Mutating an antibody Fv against a cold-shock DNA-binding domain

The target is a cold-shock DNA-binding domain protein from the Terrabacteria group, and the sequence may be just one domain of it. Domains of this family typically bind single-stranded nucleic acids.

Target sequence: MGRQNGTIKWYNFNKGYGFITREDETEIFVSYRSIEGNGYADLREGQKVSFDVETGQKGLEAVRVRVLD

Starting Fv: VH: QVQLVQSGSELKKPGASVKVSCKASGYTFTDYAINWVRQAPGQGLEWMGWILTDLRKPTYAQGFTGRFVFSLDTSVSTAYLQISSLKAEDTAVYYCARGPKLDSLDDDEEENRIVWGQGTTVTVSS VL: DIQMTQSPSTLSASVGDRVTITCRASQSVGDELAWYQQKPGKAPKLLIYKASSLQSGVPSRFSGSGSGTEFTLTISSLQPDDFATYYCQQLLSSSHTFGQGTKLEIK

In silico complex, binder last:
């Protein structure tokens, strides 16, 4: 599957992970390691993001996550 | 046993530099961020920022984006705080602290326990 | 940044008293709040994490409550060892701001 869009469901900065709600309403894990650029410091509930999907140690993960807008 | 051991107290003159070390042991260093906290004499705790140890990526609190530099030597599980162009107002105790485990879905108490170093007193006077 | 305001700034109490210290956040922090005890010359000691979870080794007379923007630390029966300064800290945002502290003094 190519690049997808979604919305941050929640993100815990202190623990460095959260979840994205995808356009199909499923949820996908995002790690701080996978957030590109300066978006890490601004990540919070409701932010729109684009990302790729890969299989990691915790199952499907969002990678190369970029904050839109 | 999880432990953060900081370097000893420093007496410096204005304009000098100081580098405080924070050596971690008892856990996987790159699984946790290292926080830096300042406490001026008689004052409260002030979060200066943190550094992501696997990405080597610092985040500085507002007011600490200039003369303060966080760095690492992961080969010896050590974080550093460097302060340049020291001023009298930099006189304080500087603490390092380990936050909860990054990127972990487990709520294990020990993995998420916040651990503090003993503090390093930096005194800046002429 | 999320500002954290503690009240009172100083509290005088006697051994055996029930004391309550409050912390207010300028924005919701959910349950991402810690409470610390600090004695002179010592590093802060974690008492409560996630607003209400008691850290292992901390006496059960300490408890935390609250969520969102208002939080309390309660000591149910004050002991001599409890005279110290107490801080809250929010851990939700990228700035992990502390409250200004509450000094608990013997009456």

The site mixes aromatic and basic side chains. Strands supply Tyr11, Asn12, Gly16, Tyr17, Phe29 and Ser31, a helical stretch supplies Tyr32 and Arg33, and loops add Phe13, Asn14, Lys15, Asn38, Tyr40, Ala41 and Arg44. Binder residues carry H: or L: for the heavy or light chain, and target residues have no prefix. Numbering runs sequentially along each chain and follows no antibody scheme.

In the starting design, CDR-H2 sits against Tyr32 and Arg33, CDR-H3 runs from Asn14 and Lys15 across to Tyr17 and Phe29, and the light chain meets Asn12, Phe13 and Asn14. All structures here are modelled, and every verdict on binding is a prediction drawn from them, not a measurement. Each trial is built on the running best and compared with it.

Trial 1. H:L105M is predicted to be neutral. H:Leu105 in CDR-H3 lies against Tyr17 and Phe29. The longer, more flexible methionine keeps both and also reaches Phe19, while elsewhere H:Thr59 gains a hydrogen bond to Tyr40. Either hydrophobic side chain seems to suit this aromatic patch, and the starting design remains the running best.

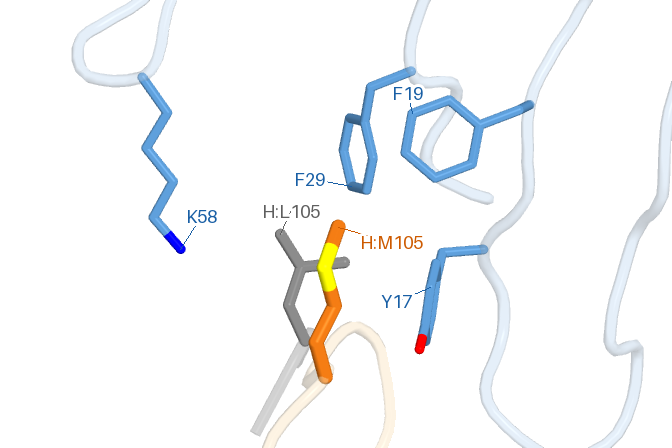
H:L105M beside Tyr17, Phe19 and Phe29, with the old side chain in gray, the new one in orange and target residues in blue. In every panel, a dashed line is a polar contact in that particular model; the text counts only contacts that most of the models share.

Trial 2. L:S93R comes out ahead in the prediction. The CDR-L3 serine only grazes Phe13, whereas arginine forms a salt bridge with Asp42, hydrogen bonds to the Leu43 backbone and lies along Arg44. Its neighbour L:Leu92 gains packing on Asn12 and a backbone-to-backbone hydrogen bond with Phe13, and H:Thr59 rests on Tyr40. The extra reach probably outweighs the cost of placing a positive charge near Arg44. This becomes the running best.

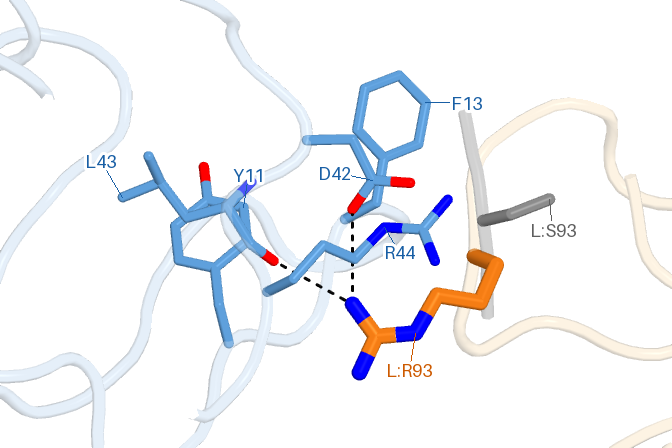
L:S93R with Phe13, Asp42, Leu43 and Arg44.

Trial 3. With H:S104T, the design is less likely to bind, by the model. Serine and threonine both just brush Tyr17, so the position's own contacts don't explain it. Elsewhere, H:Leu105 loses Phe29 and H:Thr59 loses Tyr40. A beta-branched residue may shift CDR-H3 unfavorably, and the serine stays.

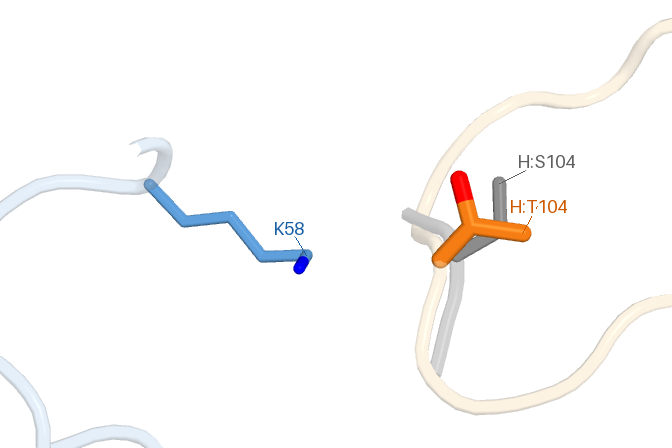
H:S104T with Lys58.

Trial 4. L:E32R is predicted to be strongly deleterious. The CDR-L1 glutamate hydrogen bonds to Asn12, while arginine only skims Tyr11 and Phe13. The pose shifts: the heavy chain gains hydrogen bonds involving Gly37 and Lys15, but the packing of L:Leu92 on Asn12, H:Leu105 on Phe29 and H:Thr59 on Tyr40 disappears. Losing the Asn12 bond and reversing a charge next to a basic site are both plausible causes.

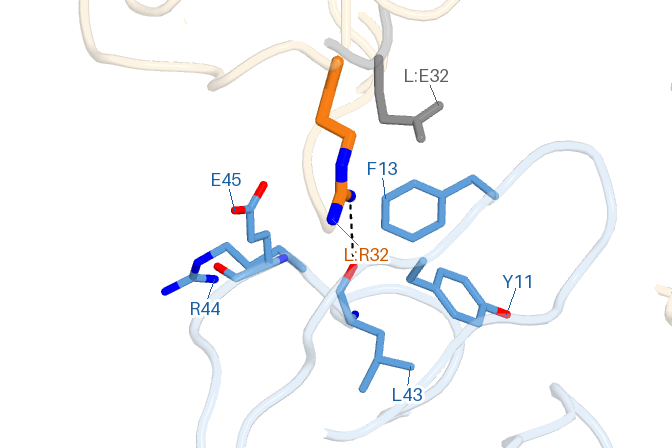
L:E32R, with the old binder laid onto the new pose, near Tyr11, Phe13, Arg44 and Glu45.

Trial 5. L:L91I falls behind in the prediction. Both isomers sit against Asn14, and the visible loss is further along CDR-L3, where L:Ser94 gives up a backbone hydrogen bond to Asp42. Moving the branch closer to the main chain may nudge the loop, although the contacts offer little to go on. Leucine is kept.

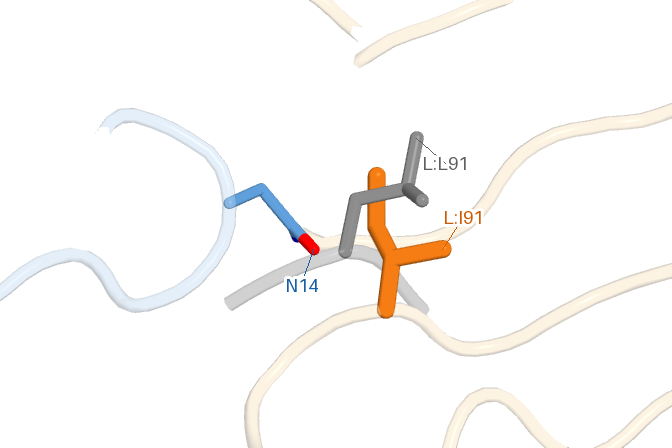
L:L91I beside Asn14.

Trial 6. H:L55A is predicted to destabilize the complex. This CDR-H2 leucine covers part of the Tyr32 ring, and alanine makes no lasting contact with the target. H:Thr59 also leaves Tyr40, and a salt bridge from H:Asp107 to Lys15 does not make up the difference. The simplest reading is that covering Tyr32 takes more hydrophobic bulk than a methyl group offers.

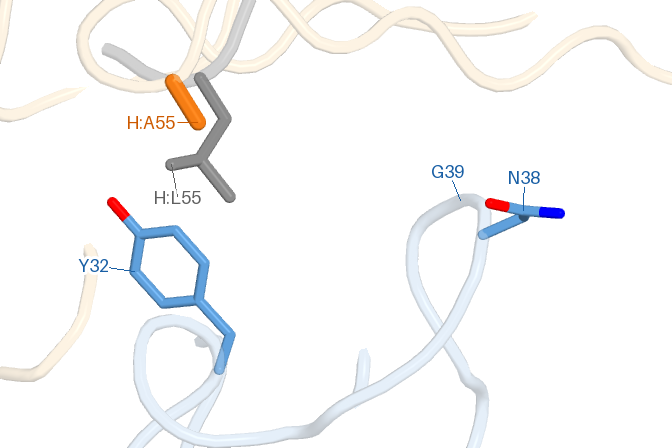
H:L55A with Tyr32, Asn38 and Gly39.

Trial 7. H:D54Y leaves the design far less likely to bind, by the model. The CDR-H2 aspartate packs against Tyr32, hydrogen bonds to it and forms a salt bridge with Arg33. Tyrosine merely leans on Arg33. H:Asp31 picks up a salt bridge to that arginine and other contacts appear at Lys15 and Phe13, but H:Trp50 and H:Pro100 both come off Asn14. A short carboxylate seems to fit here in a way that a bulky, neutral ring cannot.

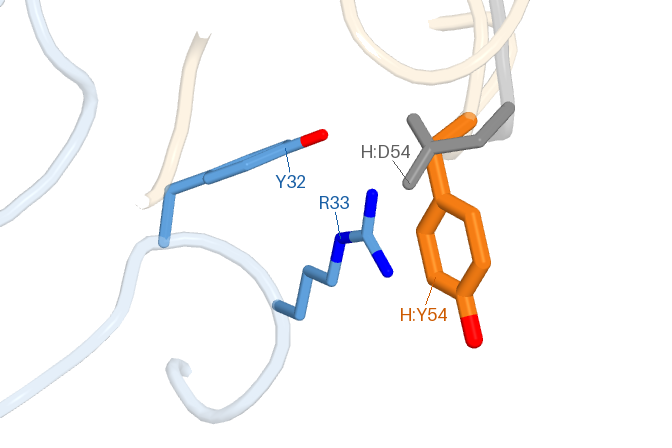
H:D54Y beside Tyr32 and Arg33.

Trial 8. Together, H:K101D, H:L105F and L:K50R come out far behind in the prediction. Beforehand, H:Lys101 hardly meets Lys15, L:Lys50 holds a like charge near it, and H:Leu105 lies on Tyr17, Phe19 and Phe29. Afterwards, the model cannot place the Fv with confidence, so there are no new contacts to interpret. An acid near Lys15 and a ring on an aromatic patch both sound reasonable, but none of these mutations can be judged separately.

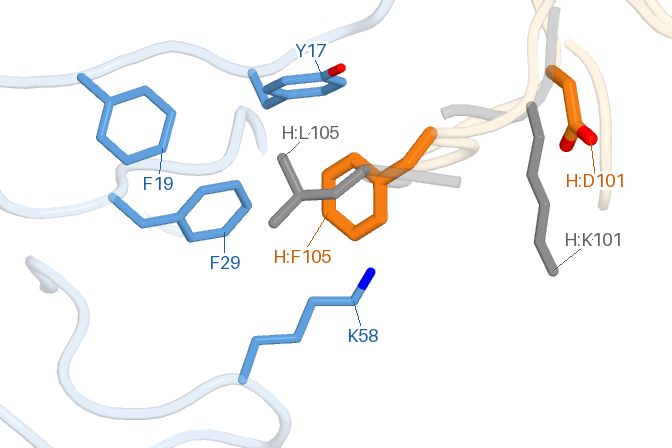
H:L105F and H:K101D, shown with Tyr17, Phe19, Phe29 and Lys58.

Trial 9. The model predicts H:L102I to be severely deleterious. H:Leu102 in CDR-H3 touches both Lys15 and Tyr32, linking two parts of the site, and with isoleucine no reliable pose emerges. Since the two residues match in size and are similarly hydrophobic, the likely issue is shape, either in the fit to the target or in the loop's own conformation.

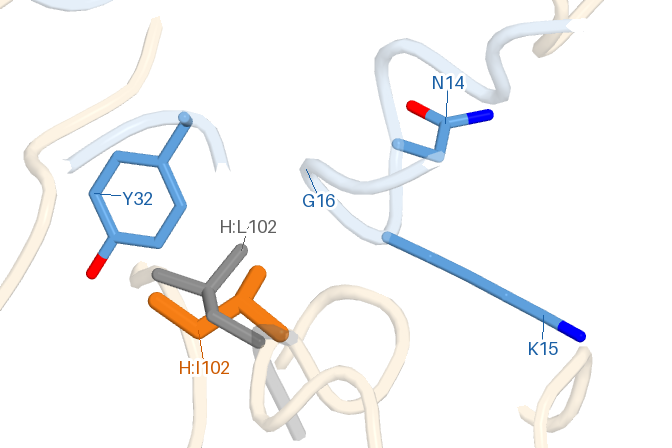
H:L102I among Asn14, Lys15, Gly16 and Tyr32.

Trial 10. The combination of H:W50F, H:K101D and H:D103E is predicted to destabilize the complex greatly. H:Trp50 normally lies on Phe13 and Asn14, and H:Lys101 is at the edge of Lys15. H:Asp103 hydrogen bonds to Ser31 and the Lys15 backbone, packs on Tyr32, and pairs with Arg33 and Lys58. The mutant's placement is too uncertain to say what survives. H:K101D is shared with trial 8, which makes it a suspect, but it is never tested alone.

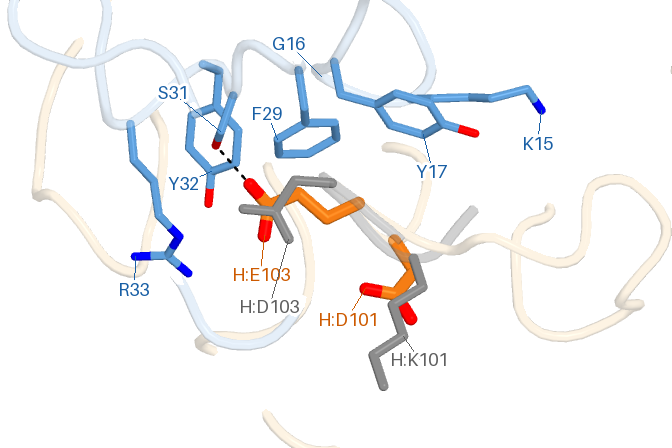
H:D103E and H:K101D, shown with Lys15, Ser31, Tyr32 and Arg33.

Trial 11. L:H96F is predicted to be beneficial. The CDR-L3 histidine packs on Phe13 and Asn14 and hydrogen bonds to Asn14. Phenylalanine keeps the packing without that bond. Contacts are also lost elsewhere, between H:Thr59 and Tyr40, H:Leu105 and Phe29, and L:Ser94 and Asp42, so the gain does not come from added contacts. A nonpolar ring may simply be easier to bury beside Phe13. This is the new running best.

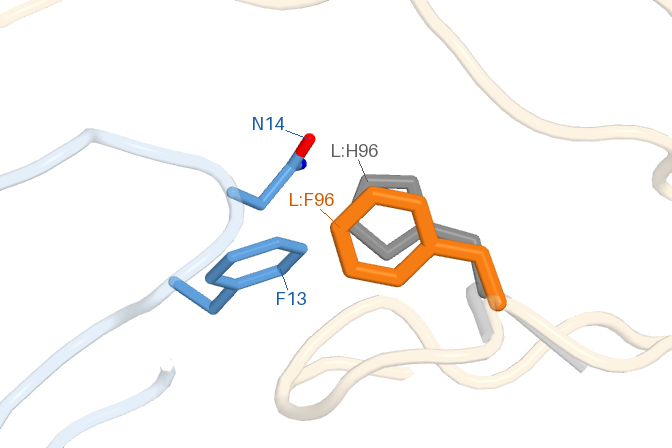
L:H96F against Phe13 and Asn14.

Trial 12. Combining H:D54Y, H:K101V and H:L105R puts the design far behind in the prediction. Tyrosine again trades the Tyr32 contacts and the Arg33 salt bridge for simple packing on Arg33. Valine, like the lysine before it, scarcely touches Lys15, while arginine keeps Tyr17 and adds Phe29. H:Pro100 loses Lys15. Given trial 7, H:D54Y could account for the drop by itself, so little can be concluded about the other two.

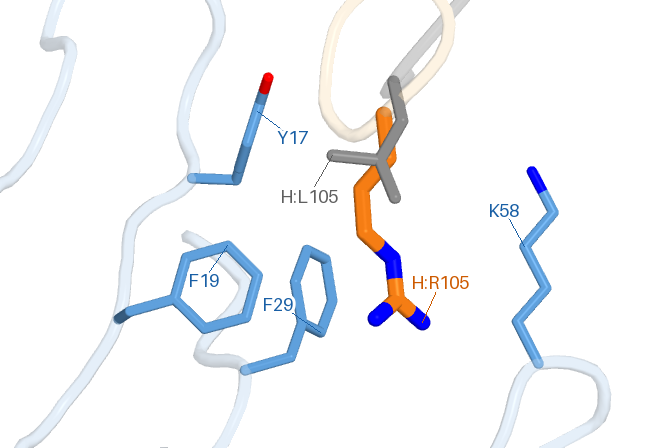
H:L105R with Tyr17, Phe19, Phe29 and Lys58.

Trial 13. H:D103L comes out about level in the prediction. Leucine gives up the aspartate's salt bridge with Arg33 and its hydrogen bonds to Ser31 and Lys58. It keeps the backbone-to-backbone bond with Lys15 and packs on Tyr17, Ser31 and Tyr32. Hydrophobic contact apparently offsets the lost polar interactions, perhaps because burying a carboxylate has its own cost. The running best is unchanged.

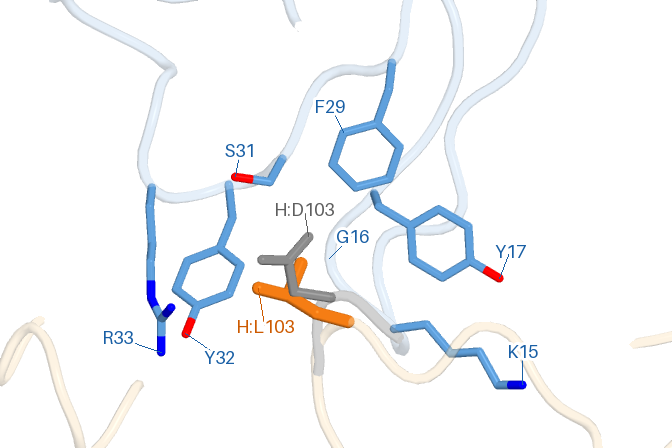
H:D103L among Lys15, Tyr17, Ser31, Tyr32 and Arg33.

Trial 14. H:T53V, H:D103L and H:L105M together are predicted to stabilize the complex. Neither threonine nor valine at H:53 in CDR-H2 makes steady contact with the target. H:Leu103 again sheds the aspartate's side-chain polar interactions, keeping the Lys15 backbone bond and packing on Ser31 and Tyr32. H:Met105 spans Tyr17 and Phe29, where leucine was reaching only Tyr17. Each of these CDR-H3 mutations is neutral alone, though H:L105M is tested on an earlier background. The gain could come from their pairing, an indirect effect of the valine, or both. All three enter the running best.

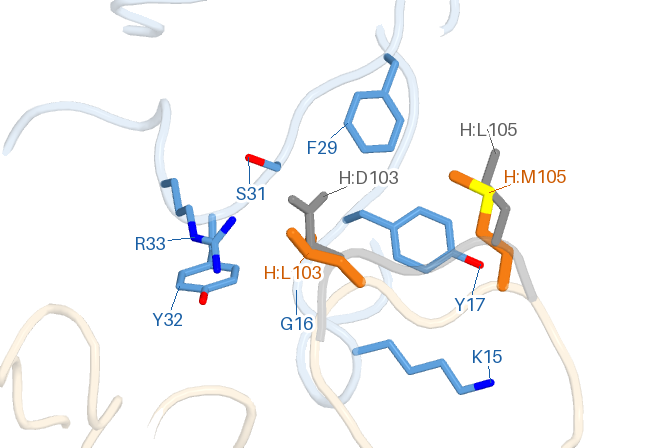
H:D103L and H:L105M with Lys15, Tyr17, Phe29, Ser31 and Tyr32.

Trial 15. By the model, H:L102Y makes binding much less likely. Leucine lies against Lys15 and Tyr32, whereas tyrosine keeps Tyr32 but meets Gly16 in place of Lys15. H:Pro100 also loses Lys15. The larger ring probably pushes the loop out of place, and along with trial 9 this suggests a spot that is sensitive to shape as well as size.

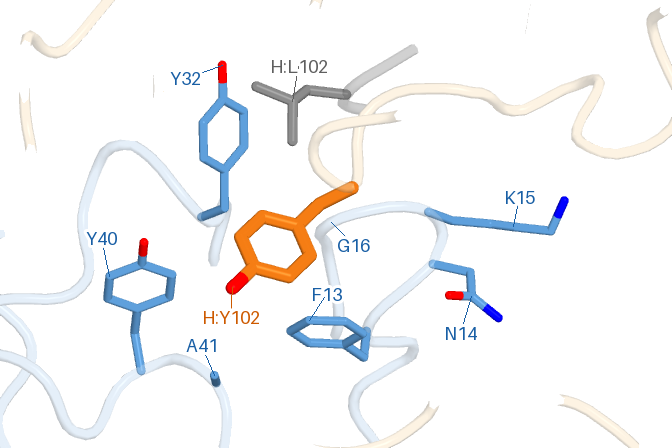
H:L102Y, with the old binder laid onto the new pose, near Asn14, Lys15, Gly16 and Tyr32.

Trial 16. H:D108S has an essentially neutral predicted effect. Neither aspartate nor serine at this CDR-H3 position holds a contact with the target, which fits the lack of change. The aspartate is retained.

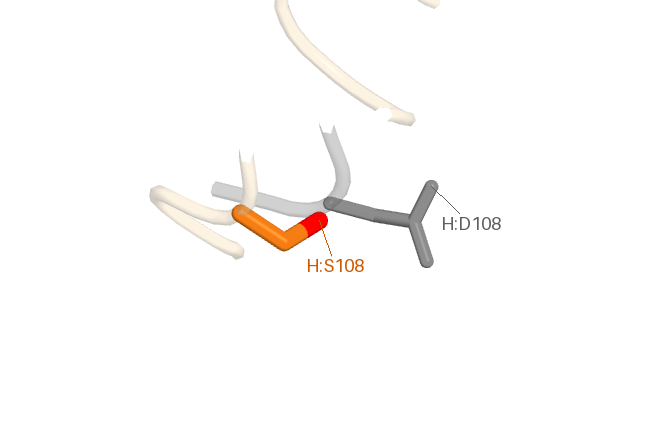
H:D108S, with no target residue close enough to be drawn.

The overall best is the design from trial 14, carrying H:T53V, H:D103L, H:L105M, L:S93R and L:H96F. It comes out far ahead of the start in the prediction, with a confidently modelled interface.

Final Fv: VH: QVQLVQSGSELKKPGASVKVSCKASGYTFTDYAINWVRQAPGQGLEWMGWILVDLRKPTYAQGFTGRFVFSLDTSVSTAYLQISSLKAEDTAVYYCARGPKLLSMDDDEEENRIVWGQGTTVTVSS VL: DIQMTQSPSTLSASVGDRVTITCRASQSVGDELAWYQQKPGKAPKLLIYKASSLQSGVPSRFSGSGSGTEFTLTISSLQPDDFATYYCQQLLRSSFTFGQGTKLEIK

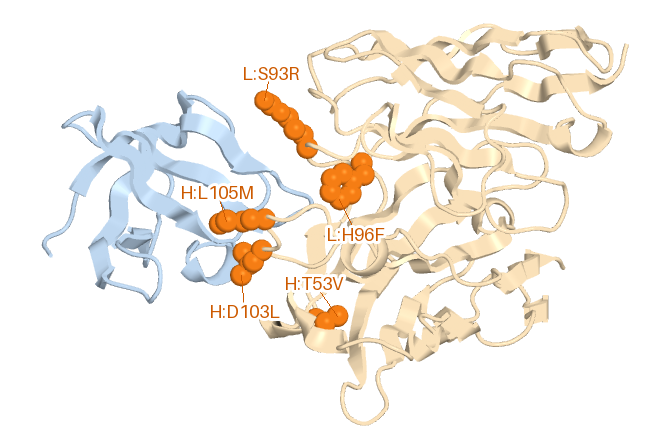
The whole final complex, with the target in pale blue, the binder in pale orange and side chains that differ from the start as orange spheres.

For this target, the predictions favor close packing around Tyr32, the Phe13 to Lys15 loop, and the Tyr17 and Phe29 patch. At Tyr32, that means leucines at H:55 and H:102, joined by H:Leu52, plus an aspartate at H:54 that also pairs with Arg33. H:103 accepts aspartate or leucine, both of which keep the backbone bond to Lys15. Leucine or methionine at H:105 covers the aromatic patch.

Phe13 and Asn14 are met by the rings of H:Trp50 and L:Phe96, with phenylalanine preferred over histidine at L:96. H:Pro100 and L:Leu92 also hold this stretch. Arginine is favored over serine at L:93, although the final model shows it packing on Arg44 without the earlier Asp42 salt bridge, so its length may matter as much as its charge.

The predictions argue against tyrosine at H:54 or H:102, alanine at H:55, and replacing L:Glu32 with arginine. They also disfavor adding a beta branch at H:102, H:104 or L:91, however conservative those swaps look on paper.